Substitutions in a minibinder against a DUF2087 domain-containing protein

The target is a DUF2087 domain-containing protein from Nocardioidaceae.

Target sequence: MEDREMLKRFFSPEGRLLQMPTRHLKRRAVLDHVAQRFEPGLTYAESEVDAVLKGIHDDHAALRRYLVDEGFLTREDNVYWRSGGTVEV

Starting binder sequence: QSLRVFMPILHPRGSERQKREVKRRYHAMIDDFMAAGGGDPALAQALRDAVEREAPPEEILEALERFLRAFLRAQ

Co-folded model of the target and the binder:
Amino acid sequence: MEDREMLKRFFSPEGRLLQMPTRHLKRRAVLDHVAQRFEPGLTYAESEVDAVLKGIHDDHAALRRYLVDEGFLTREDNVYWRSGGTVEV
Amino acid sequence: QSLRVFMPILHPRGSERQKREVKRRYHAMIDDFMAAGGGDPALAQALRDAVEREAPPEEILEALERFLRAFLRAQ
Repeated sequence: MEDREMLKRFFSPEGRLLQMPTRHLKRRAVLDHVAQRFEPGLTYAESEVDAVLKGIHDDHAALRRYLVDEGFLTREDNVYWRSGGTVEV
Repeated sequence: QSLRVFMPILHPRGSERQKREVKRRYHAMIDDFMAAGGGDPALAQALRDAVEREAPPEEILEALERFLRAFLRAQ
């Protein structure tokens, strides 16, 4: 089932994250949505990741940490890349 | 009815160890779906082949989607 209705609760019409879910499954759905801003085959400097995330959430450092901790991004030597995502069919 | 699967992405910048782990996770996932029944053997093999040759992430994700869609239709 698509979590689209649940996601509307957490994002503004402009696409900013209003609040991070405290429940793990909801939080992963939010993070998965955010991760779509990053192309699977590219690499990003930390400043590039932060530029994207600052457009989404005031606490962009926390958002970046969650994306890494939950497996959506990988960081090595200050280089980030998209390392996970959900496929829905 | 829908099916959602979280999978790692095999990225060119990943270490050899990270790439081996990604490959292992893909094969394990494919094995699980095939054991449950309804997986398409040709699509499973296509996905395994794409992962083993380290195809571009977009190609692997398309193969994954096709595999999962066929599995879902067989349910």

All structures and binding outcomes here are computed predictions, with no experiments behind them.

Candidate 1. Is Phe6→Tyr predicted to weaken or strengthen the binder's grip on the target? Result: Strengthen it, and this candidate becomes the incumbent. In the binder's strand, either ring lies against target Phe72, Gly84 and Gly85, where the glycines leave room for a flat side chain. Elsewhere, binder Arg4 gains a salt bridge to target Asp32 and binder Leu61 reaches target Pro40. The ring's own contacts do not explain the gain.

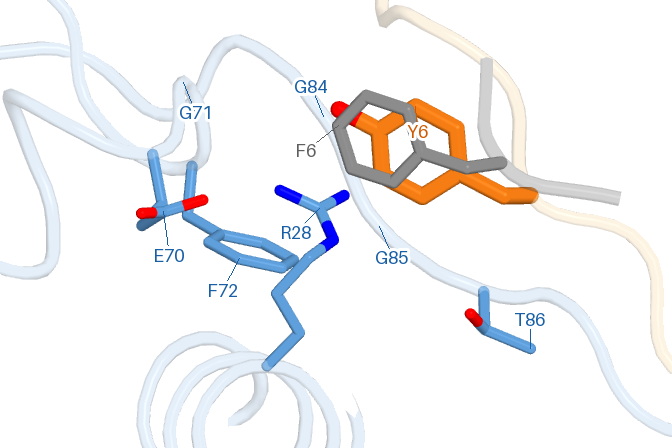
Phe6→Tyr near target Phe72, Gly84 and Gly85, with the old side chain gray, the new one orange and target residues blue. Here and below, any dashes link polar atoms that lie close in one sampled model; the text counts only contacts that most of the models share.

Candidate 2. Could Ser2→His/Leu68→Phe cost the binder some of its predicted grip? Result: Yes, the grip loosens relative to the incumbent. Near the binder's N-terminus, His2 touches target Glu88 but lacks serine's hydrogen bond to it. In the binder's third helix, Phe68 meets target Val87 and Val89 as leucine did. The lost bond or the bulkier ring could be responsible.

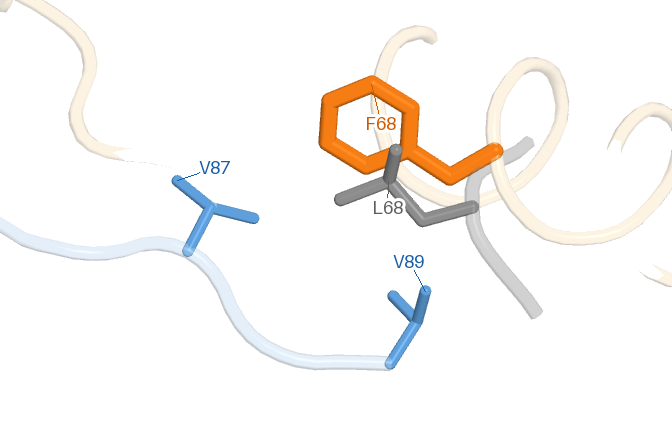
Leu68→Phe beside target Val87 and Val89.

Candidate 3. Does Tyr6→His weaken the predicted interaction? Result: Yes, it weakens it. The binder's tyrosine covers target Phe72, Gly84 and Gly85, whereas histidine only grazes target Gly85 and Thr86. A smaller, more polar ring seems unable to cover this patch.

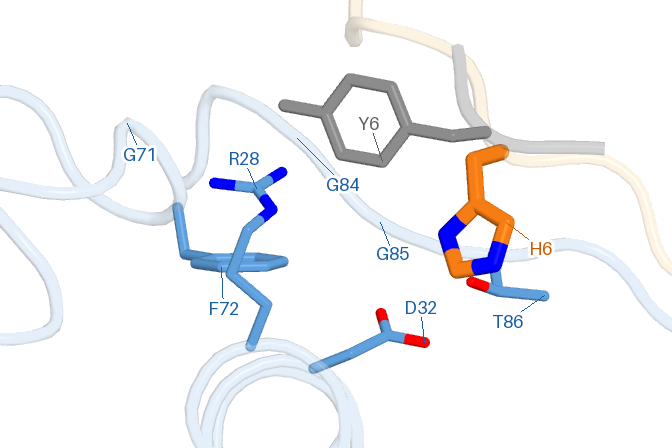
Tyr6→His near target Phe72, Gly85 and Thr86.

Candidate 4. How does Ser2→Gln/Arg4→Ile fare against the incumbent in the predictions? Result: It fares worse. Binder Gln2 preserves the hydrogen bond to target Glu88. In the binder's strand, Ile4 still touches target Thr86 and Glu88 but cannot form arginine's salt bridges to target Asp3, Asp32 and Glu88. The missing charge is the likelier cause, though this pair does not isolate it.

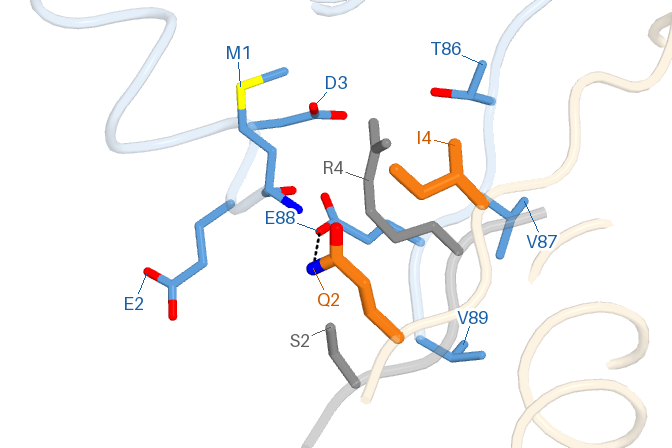
Ser2→Gln/Arg4→Ile near target Asp3, Thr86 and Glu88.

Candidate 5. Does Arg4→Tyr weaken or strengthen the modelled grip? Result: It weakens it. Binder Tyr4 stays against target Thr86 and Glu88 and hydrogen-bonds to the latter, but the salt bridges disappear. This lone substitution suggests that a neutral hydrogen bond is a poor replacement for positive charge among the target's acidic residues.

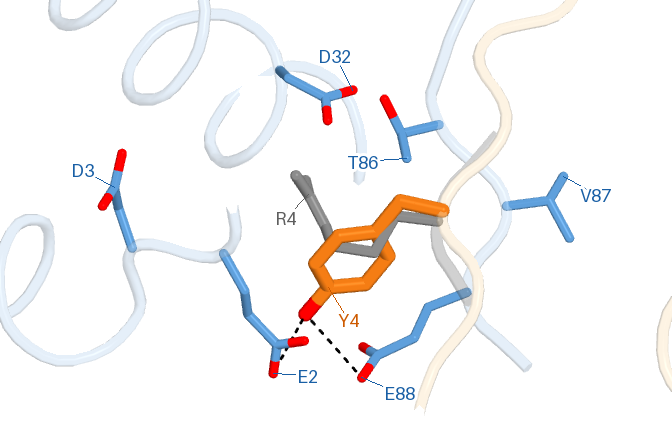
Arg4→Tyr near target Asp3, Asp32, Thr86 and Glu88.

Candidate 6. Could Leu68→Thr cost the binder some of its computed grip? Result: Yes, by a large margin. Leucine in the binder's third helix rests against target Val87 and Val89; with threonine, the prediction yields no reliable arrangement of the complex. A short, polar side chain that is less suited to helices may undermine this hydrophobic contact or the binder's own fold.

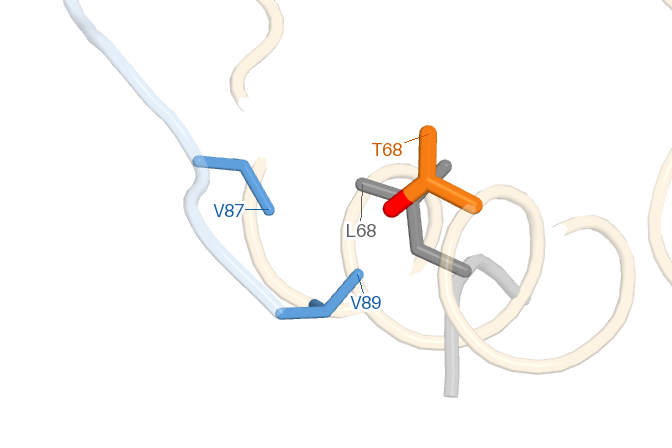
Leu68→Thr with target Val87 and Val89.

Candidate 7. Does Gly14→Met/Glu65→Lys weaken the predicted interaction? Result: No, the interaction tightens, and this candidate becomes the incumbent. In the binder's loop, Met14 lies against target Trp81, which glycine only brushed. In the third helix, Lys65 spans target Val87 and Val89, where glutamate reached only Val89. Binder His11 adds a hydrogen bond to the backbone of target Gly41, and binder Arg13 reaches target Val79, although a few contacts lapse, including the salt bridge to target Asp32. Broader nonpolar contact may explain the gain, but neither substitution can be credited alone.

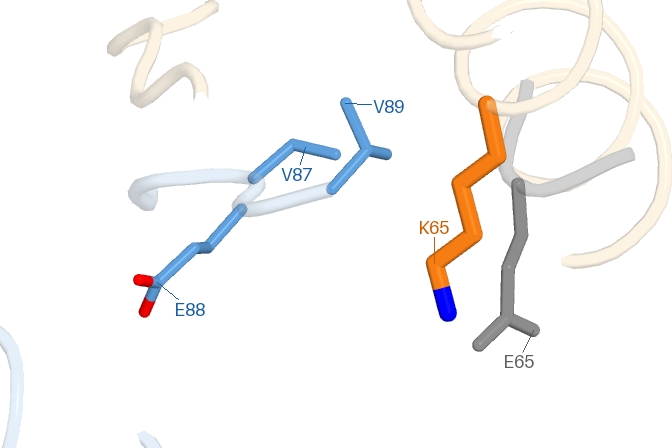
Glu65→Lys beside target Val87, Glu88 and Val89.

Candidate 8. How is Leu3→Ile/Ile9→Trp predicted to fare against the incumbent? Result: It fares far worse. Binder Ile3 retains the strand's backbone hydrogen bond to target Val89. In the binder's loop, Trp9 keeps the backbone bond to target Ser83 and contact with target Pro40, Arg82 and Gly84, but no longer nestles against Ser83. Binder His11 trades its bond to target Gly41 for one to Thr43. The large indole may displace the loop, though a contribution from Ile3 cannot be excluded.

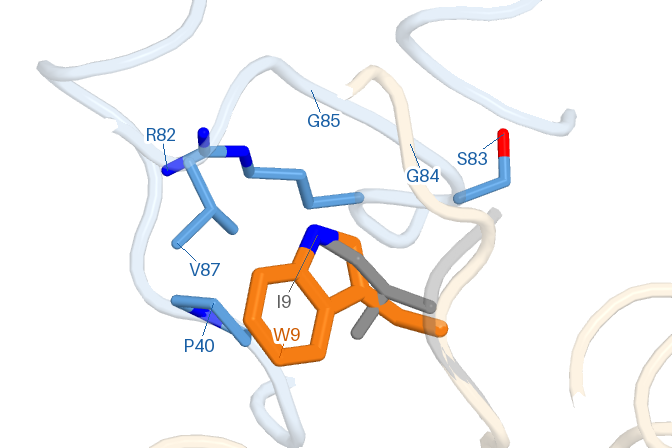
Ile9→Trp among target Pro40, Arg82, Ser83 and Gly84.

Candidate 9. Is Pro12→Phe expected to weaken or strengthen the grip? Result: Neither, the grip is essentially unchanged and the incumbent stays. Proline in the binder's loop only skims target Gly41, whereas phenylalanine rests against target Thr43. Neighbouring binder His11 loses its hydrogen bond to target Gly41, which may cancel any benefit.

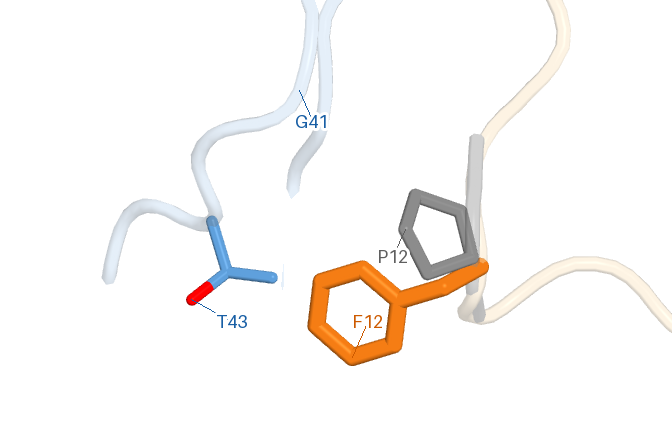
Pro12→Phe near target Gly41 and Thr43.

Candidate 10. Could Ser2→Arg/Ile9→Lys cost the binder some of its modelled grip? Result: Yes, a great deal of it. In the incumbent, Ser2 hydrogen-bonds to target Glu88 and Ile9 fits among target Pro40, Arg82, Ser83 and Gly84. The candidate has no trustworthy docked structure, so its contacts cannot be compared. Putting a positive charge in a snug site beside target Arg82 is a plausible cause, but Arg2 may share responsibility.

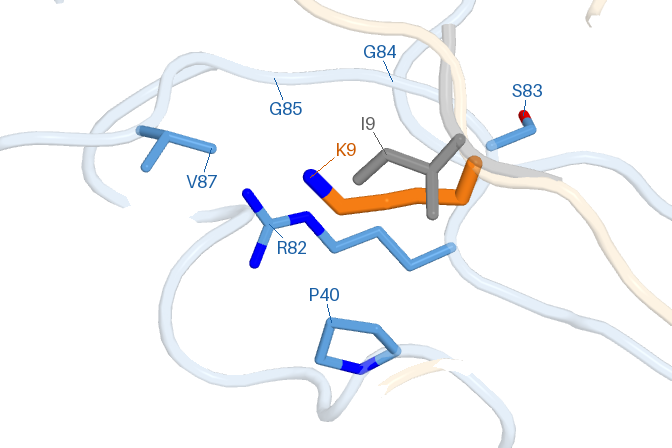
Ile9→Lys with target Pro40, Arg82, Ser83 and Gly84.

Candidate 11. Does Arg13→Lys/Leu61→Met weaken the computed interaction? Result: No, it is essentially unaffected, and the incumbent stays. In the binder's loop, Lys13 keeps arginine's contacts with target Thr43 and Trp81 but lets go of Val79. In the third helix, Met61 touches target Val87 as leucine did. Both substitutions conserve side-chain character, which probably explains the tolerance.

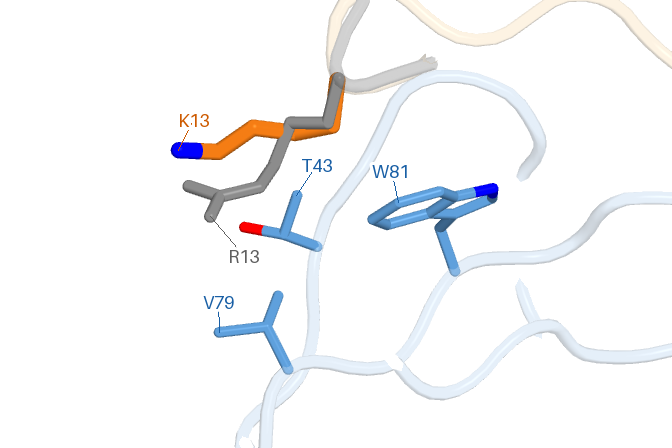
Arg13→Lys near target Thr43, Val79 and Trp81.

Candidate 12. How does Leu72→Met compare with the incumbent in predicted binding? Result: It fares about equally and is not carried forward. Near the end of the binder's third helix, methionine makes only glancing contact with target Val89, which leucine meets fully. Binder His11 also loses its bond to target Gly41. Neither contact appears decisive here.

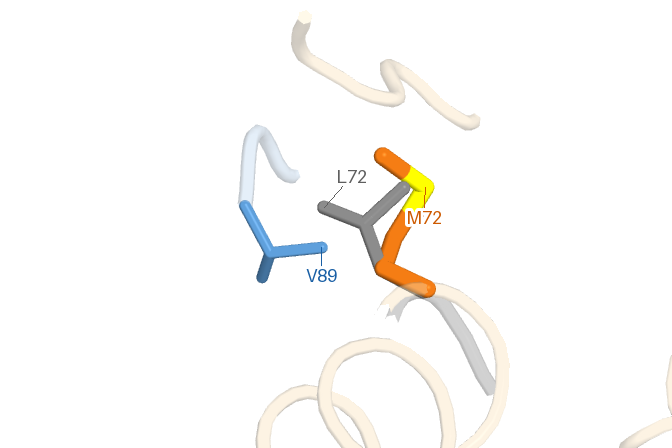
Leu72→Met beside target Val89.

Candidate 13. Does His11→Tyr/Pro41→Asp weaken or strengthen the predicted grip? Result: It weakens it greatly. In the binder's loop, His11 hydrogen-bonds to the backbone of target Gly41 and Leu42 and touches Trp81. Tyrosine keeps Trp81 but bonds to the backbone of target Arg82 instead. Binder Arg13 leaves target Thr43 and Val79 for a salt bridge with Glu76, and binder Tyr6 loses a hydrogen bond that the incumbent makes to the backbone of target Gly71. Binder position 41, in the second helix, has no stable target contact either way, so Tyr11 is the likelier cause, though Asp41 could affect the fold.

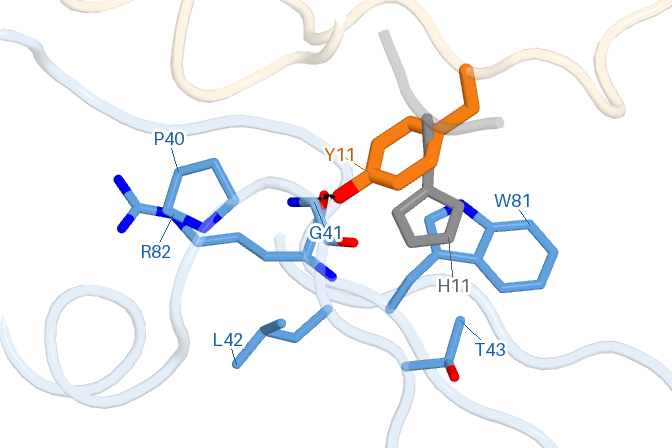
His11→Tyr near target Gly41, Leu42, Trp81 and Arg82.

Candidate 14. Could His11→Tyr/Arg69→Phe cost the binder some of its expected grip? Result: Yes, the grip loosens sharply. Binder Tyr11 touches only target Trp81, forfeiting histidine's bonds to target Gly41 and Leu42, and binder Arg13 and Tyr6 change as in the previous candidate. In the third helix, Phe69 scarcely reaches target Val89, which arginine lies against. The same loop rearrangement with a different partner substitution points to the loss of His11, although that change is never tested alone.

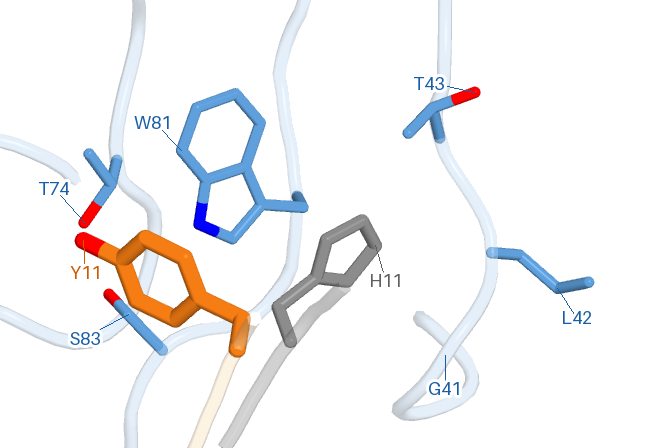
His11→Tyr near target Gly41, Leu42 and Trp81.

Candidate 15. Does Tyr6→Trp/Leu68→Ile weaken the modelled interaction? Result: No, it is essentially unaffected, and the incumbent stays. Binder Trp6 gives up the hydrogen bond to target Gly71 but spreads across target Arg28, Gly71, Phe72, Gly84 and Gly85. Binder Ile68 keeps leucine's contact with target Val89, while binder Leu64 and Lys65 slip from target Val87 and Val89 respectively. Both positions seem to accept these hydrophobic replacements, unless a gain at one hides a loss at the other.

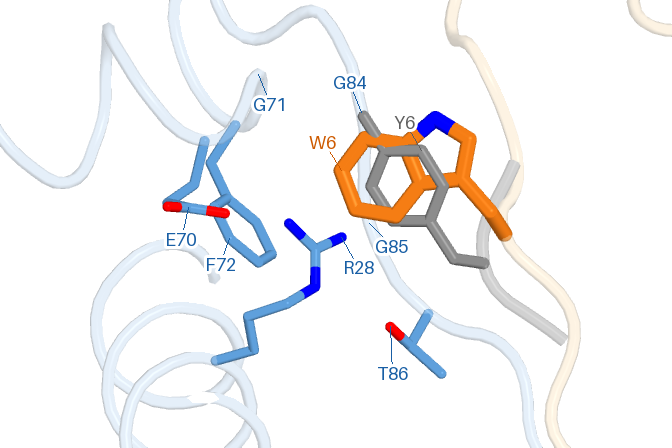
Tyr6→Trp near target Arg28, Gly71, Phe72, Gly84 and Gly85.

Candidate 16. How does Tyr6→Phe/Leu61→Glu fare against the incumbent in the predictions? Result: It fares better and becomes the incumbent. Binder Phe6 cannot hydrogen-bond to target Gly71, but it holds target Phe72, Gly84 and Gly85 and adds Arg28. In the third helix, Glu61 touches target Val87 as leucine did, while binder Ser2 loses its bond to target Glu88. These contacts do not clearly explain the gain. Since tyrosine beat phenylalanine earlier, either Glu61 helps, perhaps by pairing with binder Lys65 one turn away, or the preferred ring depends on its surroundings.

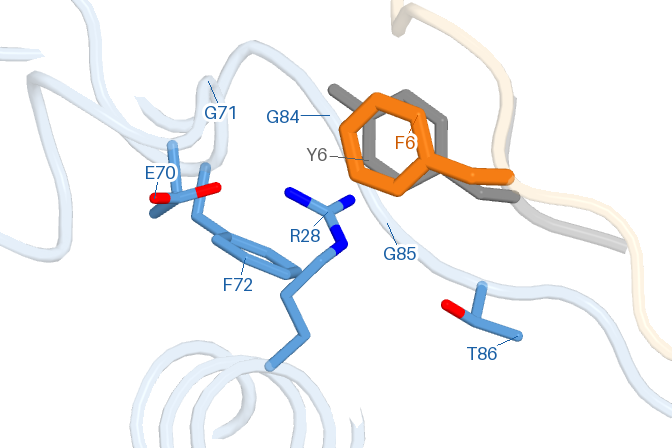
Tyr6→Phe near target Arg28, Gly71, Phe72, Gly84 and Gly85.

Candidate 17. Is Arg4→Gln/Ile9→Leu predicted to weaken or strengthen the grip? Result: Weaken it. Binder Gln4 replaces the salt bridge to target Asp3 with a hydrogen bond and loses touch with target Glu88. Binder Leu9 reproduces isoleucine's contacts, though binder His11 no longer rests against target Leu42. Lost charge at position 4 would fit the earlier candidates, but leucine's different shape may also matter.

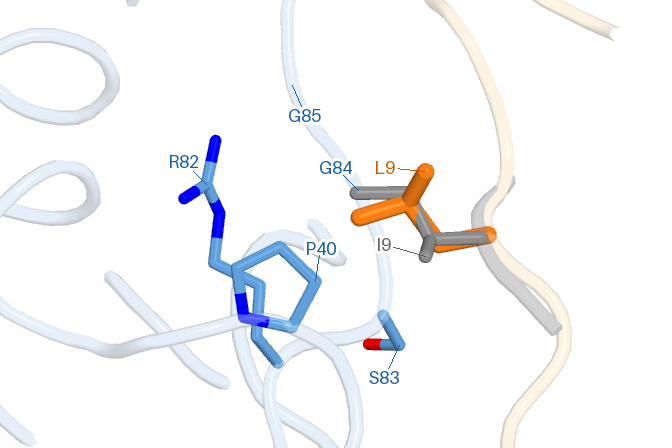
Ile9→Leu among target Pro40, Arg82, Ser83 and Gly84.

The best design overall is candidate 16, predicted to bind far better than the starting binder and with a confidently modelled interface. It carries Gly14→Met/Leu61→Glu/Glu65→Lys, with position 6 back at phenylalanine.

Final binder sequence: QSLRVFMPILHPRMSERQKREVKRRYHAMIDDFMAAGGGDPALAQALRDAVEREAPPEEIEEALKRFLRAFLRAQ

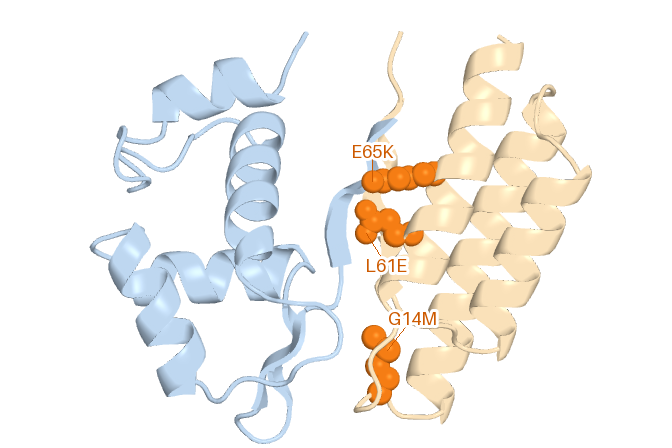
The whole final complex, with the target pale blue, the binder pale orange and side chains that differ from the start as orange spheres.

The predictions favor a binder that pairs with the target's C-terminal strand, with backbone hydrogen bonds from binder positions 3, 5, 7 and 9 to target Val89, Val87, Gly85 and Ser83. Along this stretch they favor arginine at 4, facing target Asp3 and Glu88, and a sizeable aromatic ring at 6, over target Phe72, Gly84 and Gly85. In the binder's loop they favor isoleucine at 9, beside target Pro40, and histidine at 11, bonding to the backbone of target Gly41 and Leu42.

The binder's third helix is favored when it covers target Val87 and Val89 with aliphatic side chains, notably leucine or perhaps isoleucine at 68. Met14, Lys65 and Glu61 belong to the best design, though each arrived with another substitution. Binder positions 12, 13 and 72 tolerate the replacements tried.

The predictions argue most directly against losing the positive charge at 4, and against histidine at 6 or threonine at 68. On the evidence of paired substitutions, they also disfavor tryptophan or lysine at 9 and tyrosine at 11.